Editing an antibody Fv against a SnoaL-like protein

The target is a SnoaL-like domain-containing protein from Pseudomonadota.

Target sequence: MGKLYDTYQNLRQASLDRDDEAFLGFLTEDIEYHYHVGTRPLIGKEWVQKFLNKYREVTANPVWRVDNYAEKDNLLFVEGYEEYLDTRTNETIAHPYMGILEFHDGKIAKWRDYFEWDSKKEA

Starting Fv, numbered sequentially along each chain: VH: QVQLQESGPGLVKPSETLSLTCTVSGGSSGSRYWSWVRQPPGKGLEWIGYIDRSGSTDYNPSLKSRLTISVDMSKSQFSLTLSSATAADTAVYYCARMRESLFGIDFVYWGQGTLVTVSS VL: DIVMTQSPLSLPVTPGEPASISCRSSQSLIEDDPQDYLAWYLQKPGQSPQLLIYLGSIRYSGVPDRFSGSGSGTDFTLKISRVEAEDVGVYYCMQILEARLTFGQGTRLEIK

This is the structural model for those sequences.
Amino acid sequence: MGKLYDTYQNLRQASLDRDDEAFLGFLTEDIEYHYHVGTRPLIGKEWVQKFLNKYREVTANPVWRVDNYAEKDNLLFVEGYEEYLDTRTNETIAHPYMGILEFHDGKIAKWRDYFEWDSKKEA
Amino acid sequence: QVQLQESGPGLVKPSETLSLTCTVSGGSSGSRYWSWVRQPPGKGLEWIGYIDRSGSTDYNPSLKSRLTISVDMSKSQFSLTLSSATAADTAVYYCARMRESLFGIDFVYWGQGTLVTVSS
Amino acid sequence: DIVMTQSPLSLPVTPGEPASISCRSSQSLIEDDPQDYLAWYLQKPGQSPQLLIYLGSIRYSGVPDRFSGSGSGTDFTLKISRVEAEDVGVYYCMQILEARLTFGQGTRLEIK
Repeated sequence: MGKLYDTYQNLRQASLDRDDEAFLGFLTEDIEYHYHVGTRPLIGKEWVQKFLNKYREVTANPVWRVDNYAEKDNLLFVEGYEEYLDTRTNETIAHPYMGILEFHDGKIAKWRDYFEWDSKKEA
Repeated sequence: QVQLQESGPGLVKPSETLSLTCTVSGGSSGSRYWSWVRQPPGKGLEWIGYIDRSGSTDYNPSLKSRLTISVDMSKSQFSLTLSSATAADTAVYYCARMRESLFGIDFVYWGQGTLVTVSS
Repeated sequence: DIVMTQSPLSLPVTPGEPASISCRSSQSLIEDDPQDYLAWYLQKPGQSPQLLIYLGSIRYSGVPDRFSGSGSGTDFTLKISRVEAEDVGVYYCMQILEARLTFGQGTRLEIK
């Protein structure tokens, strides 16, 4: 039913399991990943791996909740909530998000994340 | 929004210790680094050093032997002392808070600056 | 230390005309994120530096769209499409790839 959403859920679980190989396996070789729309995107799995390396290094206690989704053609739209502990500052980063994912041949080819920069959960 | 305010004596005698405090108000206290930067009259900006949340410091090598930066999180303050002051230490002193993102530091928030004159 | 070199150091401009300031770093300002960790500041007379552009090209909130940043790696440019009287001051590029901040020498923009 939600075939694109099922793939996204598996990708999300791979991230929560810190399984980078599984995570990258859901992406095309030429993935275009906007981890924050407005900045220059990560092009290709090599840059995505660097992103994952940094995330693993400096975060703990991830929450990646999905609240709603919709599929249209090869596009998946998601919205939800994300949080993690920044281990460098000992503060929790927390924000709602929206994402748009374009799929090619069952893999994510373009991914755009929209969220407010600098959102934090009050202690 | 974050506000930074430098305070301390505007006049310091040669050979004495220059001492400044930066008070942080408003906005998030989540910064990883707090920095001092100075600007001699009519000249460019010179980085002095920083302190992180753990109390670890890194100092400009040219000042390191005379420099101490410290932080008091309970007062939202961080401080600078520079011993054995000379006329070359006359400058506007800025405190600065680094804006952090997941990957790094994007830019610096600046205080208003305070002039310290080292003169007899 | 990462050395930042600005040119020109003095830039007289007629109001309404464009201006362009160059900044070069001694090493790439890209590392684990494909962003350039470079910021541009304007220091107006008697004031502290104010942020214009960060991550090489992102305009800070409230900064007029006549300011734009471009370039990548080691070569960067700040452009002002139409200089206004309020733009007078000293422009600095600053690298923040390393927390040991380093700055260009400054470019003094003046109305002629």

All structures and binding outcomes here are computed predictions, with no affinity measurements behind them.

The parent is always the best design so far, initially the starting Fv. Its VH Arg99 contacts target Trp117 and Asp118, VH Ser101 hydrogen-bonds to Arg88, VH Asp106 grazes Trp117, and VL Pro34 contacts Arg40, Leu42 and Trp47. What do VH R99K, S101H and D106I do together with VL P34G?

Prediction: The combination is computed to be favorable and becomes the parent. VH Lys99 keeps the salt bridge to target Asp118, VH His101 rests against Trp117, and VH Ile106 makes no lasting contact. VL Gly34 retains only the backbone hydrogen bond to target Arg40, while VL Ile30 and Asp32 reach target Trp47 and Lys50. Loop flexibility may help, but no single edit can be credited.

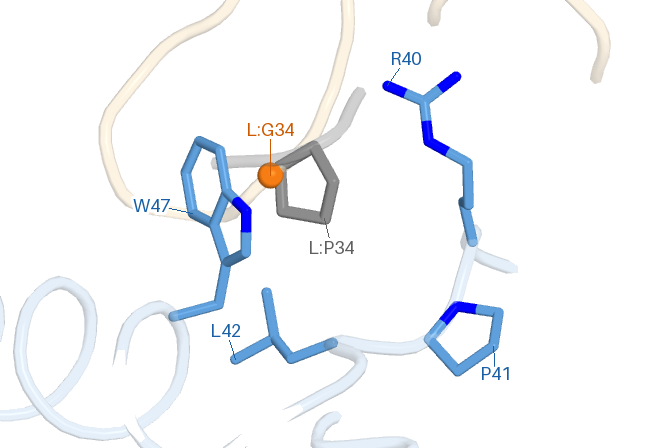
VL P34G near target Arg40, Leu42 and Trp47, with the old side chain gray, the new one orange and target residues blue. Only one of the repeated predictions is pictured each time, with dashes for its possible hydrogen bonds; the discussion ignores those that don't recur across predictions.

VL Glu31 only brushes target Trp47 and Lys54. How does VL E31D fare?

Prediction: Shortening this acid is computed to be neutral, so the parent stays. VL Asp31 still brushes target Trp47, and neither acid seems much engaged in this pose.

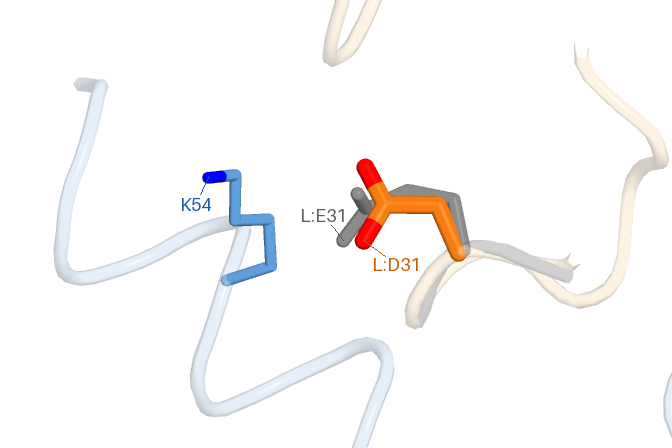
VL E31D with target Lys54.

VH Arg32 lies against target Arg88 and VH Arg53 against Thr89, while VL Gly34 hydrogen-bonds to Arg40 and VL Gln35 contacts Thr39 and Arg40. What follows from VH R32Q and R53K with VL G34E and Q35Y?

Prediction: This mutant is computed to be strongly unfavorable and is dropped. It cannot be placed reliably on the target, so contacts offer no explanation.

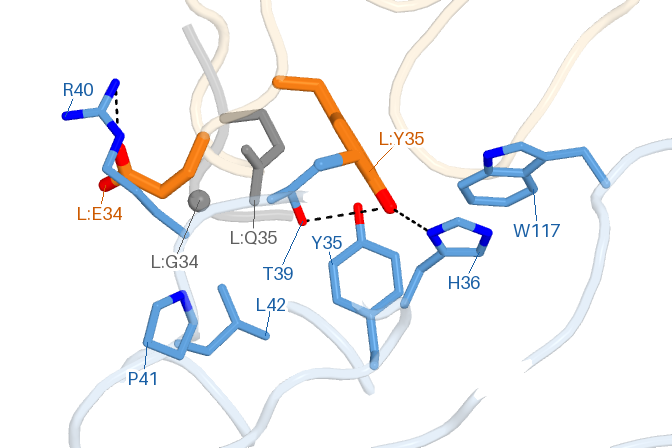
VL Q35Y and G34E around target Tyr35, Thr39, Arg40 and Leu42.

VH Ser29 skims target Glu91, and VH Phe103 sits against Phe51, Lys54 and Tyr55. VL Asp33 hydrogen-bonds to target Tyr35, and VL Gly34 to Arg40. What about VH S29D and F103Y with VL D33Y and G34P?

Prediction: Computed to be strongly unfavorable, the set is discarded. VH Asp29 makes no stable contact, VH Tyr103 touches target Tyr35, Phe51 and Trp117, and VL Pro34 regains Leu42 and Trp47. VL Tyr33 leaves target Tyr35 for Phe51 and Lys54, and VH Leu102 loses Tyr84 and Arg88. The lost hydrogen bonds may matter, though the edits cannot be separated.

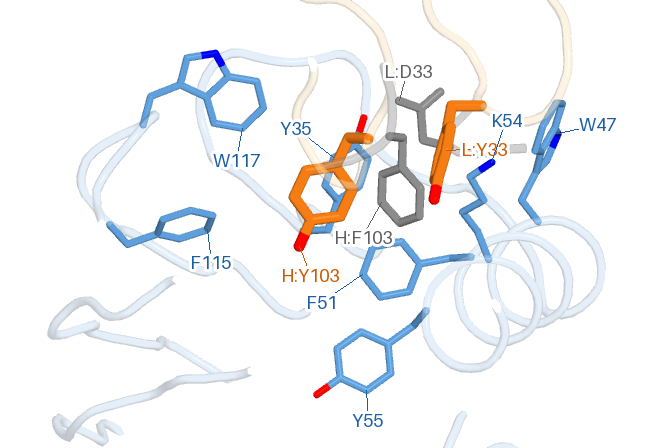
VL D33Y and VH F103Y among target Tyr35, Phe51, Lys54 and Trp117.

VL Ile30 leans on target Trp47. What is the effect of VL I30V?

Prediction: The edit is computed to be neutral and is not kept. VL Val30 reaches the same ring, suggesting that either branched hydrophobic side chain suffices.

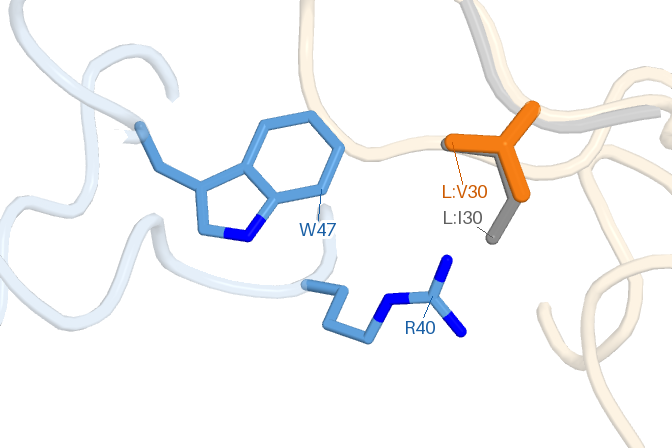
VL I30V with target Arg40 and Trp47.

VH Ser29 skims target Glu91, VH Lys99 pairs with Asp118, VH Leu102 contacts Tyr55, Tyr84 and Arg88, and VL Asp32 touches Lys50. How do VH S29R, K99M and L102Y fare with VL D32N?

Prediction: Together they are computed to be strongly unfavorable, and the parent stands. VH Arg29 reaches target Ile93, VH Tyr102 keeps leucine's partners, and VL Asn32 adds a backbone hydrogen bond with Phe51. VH Met99 touches target Asp118 but cannot form a salt bridge, one possible cost among these edits.

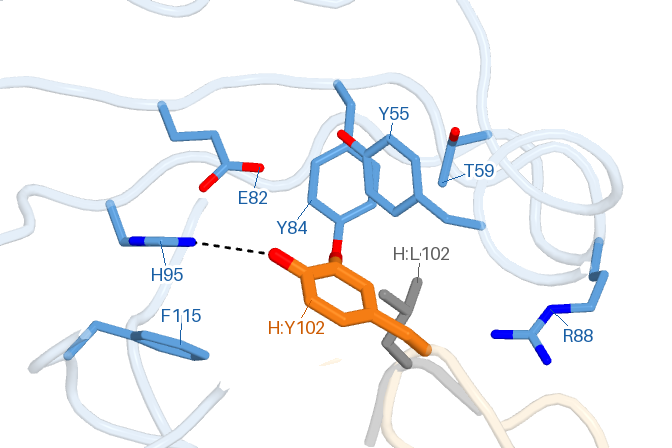
VH L102Y near target Tyr55, Tyr84 and Arg88.

VL Asp33 lies against target Tyr35 and hydrogen-bonds to it. What does VL D33F do?

Prediction: The swap is computed to be unfavorable and is left behind. The pose shifts, with VL Phe33 against target Trp47 and Lys50, contacts that VL Ile30 and Asp32 lose. A phenyl ring cannot replace the carboxylate's hydrogen bonding, and new VH contacts apparently do not compensate.

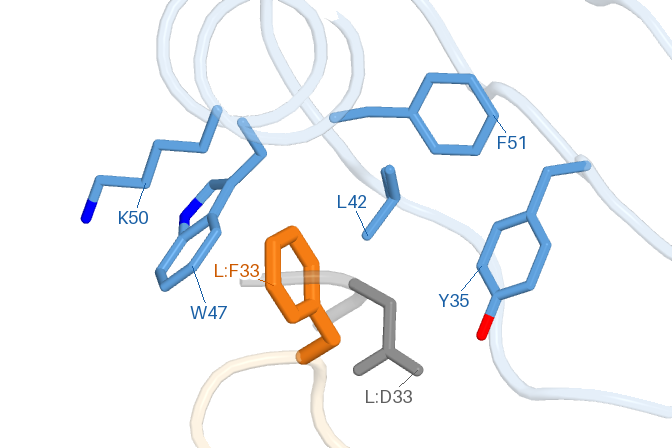
VL D33F with target Tyr35, Trp47 and Lys50.

VH Gly30 makes only glancing contact with target Thr89, Glu91 and Lys120. What does VH G30R do?

Prediction: Arginine here is computed to be favorable, and this mutant becomes the parent. VH Arg30 forms salt bridges with target Asp86 and Asp118 and lies against Ile93. Its length and positive charge probably exploit an acidic patch beyond glycine's reach.

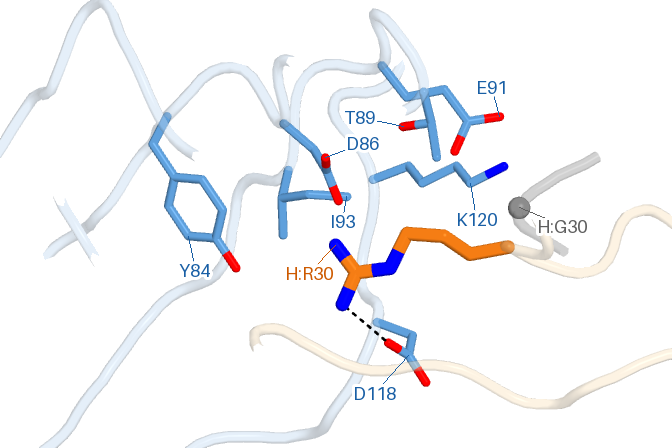
VH G30R with target Asp86, Ile93 and Asp118.

VH Arg30 pairs with target Asp86 and Asp118, VH Arg32 adjoins Arg88, VH Lys99 pairs with Asp118, and VH His101 touches Trp117. What comes of VH R30G, R32Y, K99R and H101S?

Prediction: The group is computed to be unfavorable and is not adopted. VH Tyr32 meets target Glu91 and Lys120, while VH Arg99 and Ser101 keep their predecessors' partners. VH Gly30 forfeits the salt bridges, a likely cost given the previous mutant, although the other edits may contribute.

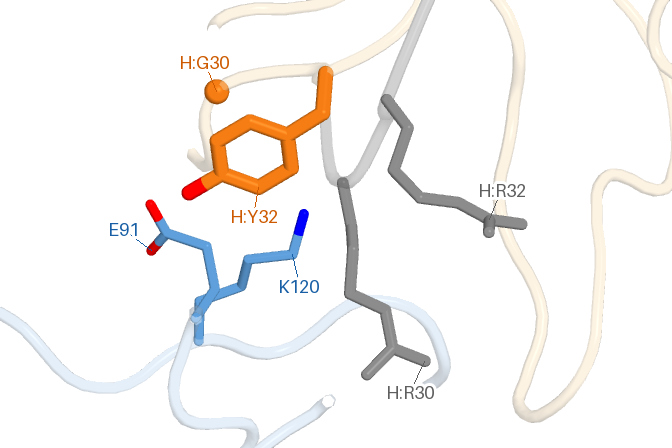
VH R30G and R32Y with target Glu91 and Lys120, the old binder laid onto the new pose.

VL Asp33 hydrogen-bonds to target Tyr35 and also touches Phe51. How does VL D33L compare?

Prediction: Leucine is computed to be strongly unfavorable, leaving the parent in place. VL Leu33 contacts target Lys50 and Phe51 but abandons Tyr35, and VH Arg30 loses its salt bridge to Asp118. As with phenylalanine, nonpolar contact seems a poor substitute for aspartate's hydrogen bonding.

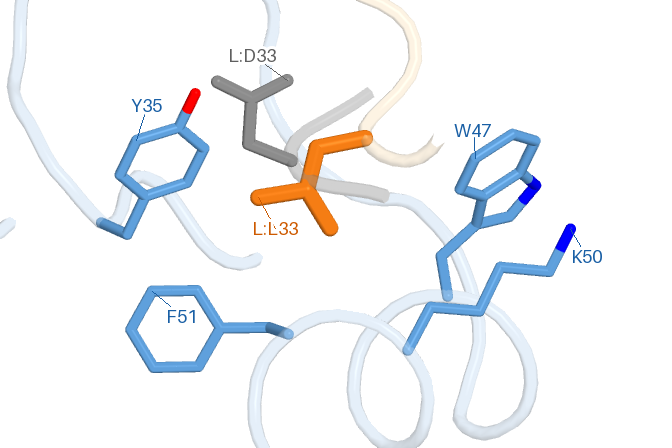
VL D33L with target Tyr35, Lys50 and Phe51.

VL Ser57 has no persistent contact with the target. What happens with VL S57I?

Prediction: This edit is computed to be neutral and is set aside. VL Ile57 reaches target Arg40, but VL Asp33, Gly34 and Gln35 give up some hydrogen bonding to Tyr35 or Arg40. Gains and losses may cancel.

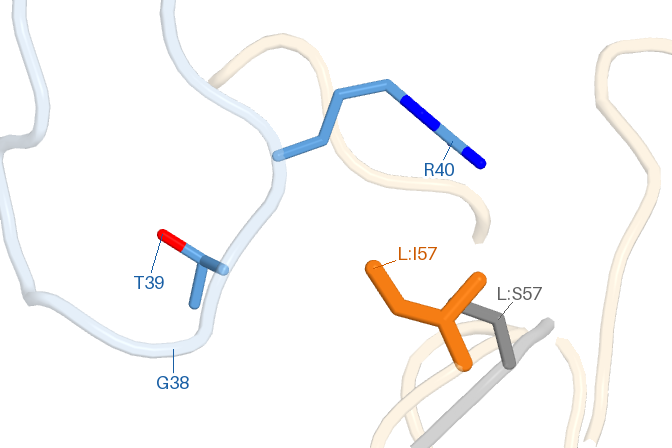
VL S57I with target Gly38, Thr39 and Arg40.

VH Leu102 rests on target Tyr55 and Tyr84, with a backbone hydrogen bond to Arg88. What does VH L102I do?

Prediction: The isomer is computed to be favorable and gives the new parent. VH Ile102 keeps target Tyr84 and Arg88 but trades Tyr55 for Val58, Thr59 and Asp86. Elsewhere, VH Phe103 gains target Tyr35 and VL Glu31 settles against Lys54. Branching nearer the backbone probably fits this partly hydrophobic surface better.

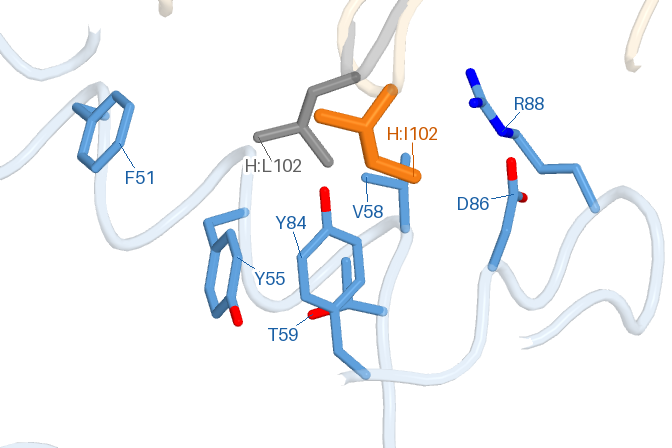
VH L102I with target Tyr55, Val58, Thr59, Tyr84 and Asp86.

VL Glu31 now forms a salt bridge with target Lys54. What is the result of VL E31L?

Prediction: The mutant is computed to be unfavorable and goes no further. VL Leu31 merely grazes target Trp47, and VH Phe103 loses Tyr55. Charge probably matters here, since the earlier, tolerated aspartate preserved it, albeit in a different parent.

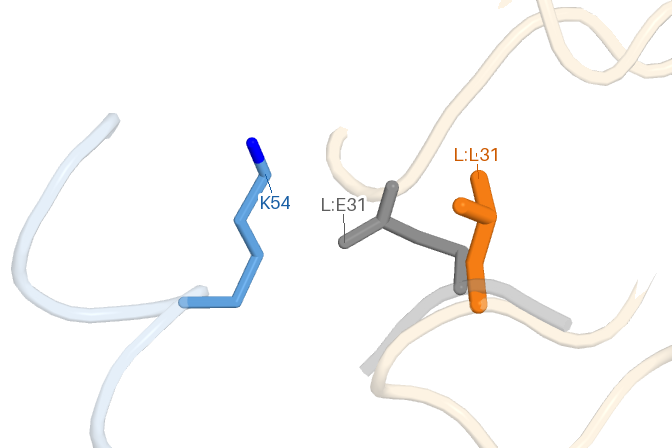
VL E31L with target Lys54.

VH Gly104 makes faint contact with target Arg88. How does VH G104Y fare?

Prediction: The added ring is computed to be neutral, so the parent is retained. VH Tyr104 meets target Lys54 and VH His101 gains His36, but VH Arg53 loses Thr89 and VH Ile102 loses Val58. Contacts seem to be redistributed without net benefit.

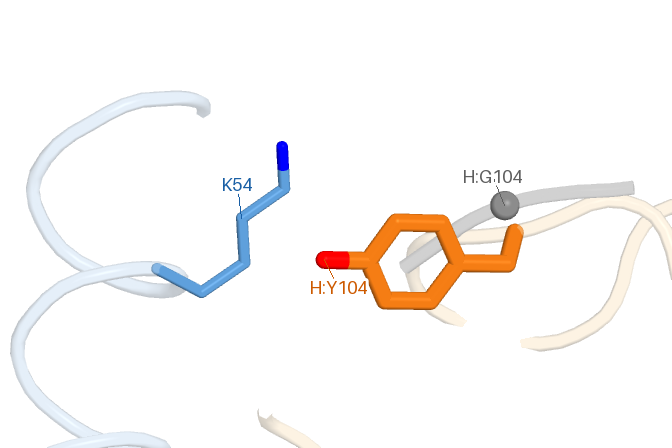
VH G104Y with target Lys54.

VL Gly34 hydrogen-bonds to target Arg40 through its backbone. What does VL G34M do?

Prediction: Methionine is computed to be unfavorable and is not carried forward. VL Met34 keeps that bond and nestles against target Arg40, Leu42 and Trp47. However, VL Glu31 and Asp32 no longer lie against target Lys54, and VL Ser72 loses its hydrogen bond to Arg40. The bulk may displace the loop.

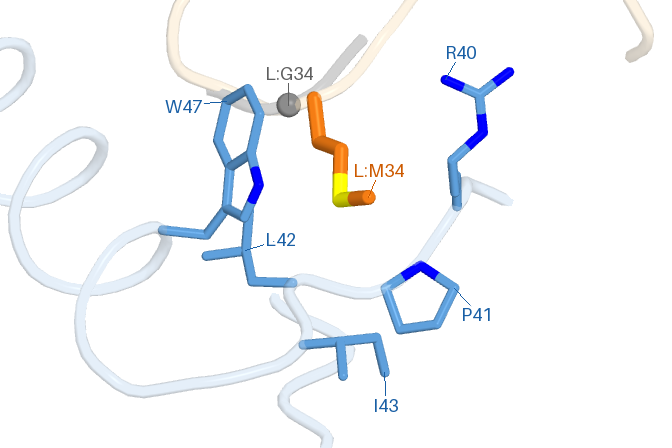
VL G34M with target Arg40, Leu42 and Trp47.

The best design overall carries VH G30R, R99K, S101H, L102I and D106I with VL P34G. It is computed to be much more favorable than the start, with a confidently modelled interface.

Final sequence: VH: QVQLQESGPGLVKPSETLSLTCTVSGGSSRSRYWSWVRQPPGKGLEWIGYIDRSGSTDYNPSLKSRLTISVDMSKSQFSLTLSSATAADTAVYYCARMKEHIFGIIFVYWGQGTLVTVSS VL: DIVMTQSPLSLPVTPGEPASISCRSSQSLIEDDGQDYLAWYLQKPGQSPQLLIYLGSIRYSGVPDRFSGSGSGTDFTLKISRVEAEDVGVYYCMQILEARLTFGQGTRLEIK

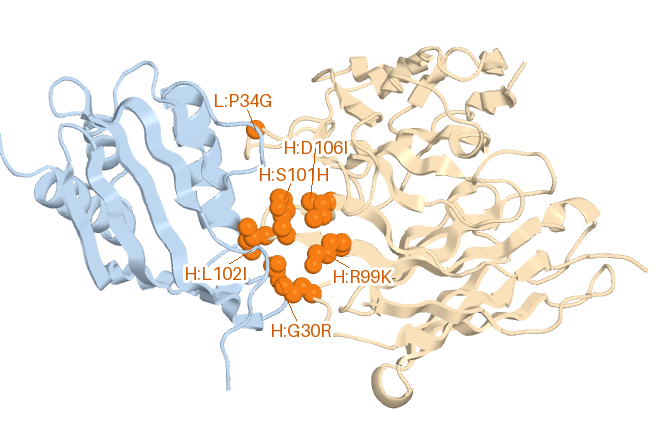
The whole final complex, with the target pale blue, the binder pale orange and side chains that differ from the start as orange spheres.

For this target, the predictions favor positive side chains facing its Asp86 and Asp118, most clearly VH Arg30, accompanied by VH Lys99. They prefer isoleucine to leucine at VH 102, against target Val58, Thr59 and Tyr84. Beside it, aromatic VH Phe103 covers target Tyr35, Phe51, Lys54 and Tyr55, and VH His101 meets Trp117, though neither was tested alone.

In VL, the predictions favor Asp33 hydrogen-bonding to target Tyr35, an acid at 31 near Lys54, and isoleucine or valine at 30 against Trp47. VL Gly34, Gln35 and Asp36 hold target Arg40 through hydrogen bonds and a salt bridge. The models argue against hydrophobic replacements for VL Glu31 or Asp33 and against methionine at VL 34, while extra bulk at VL 57 or VH 104 brings no predicted gain.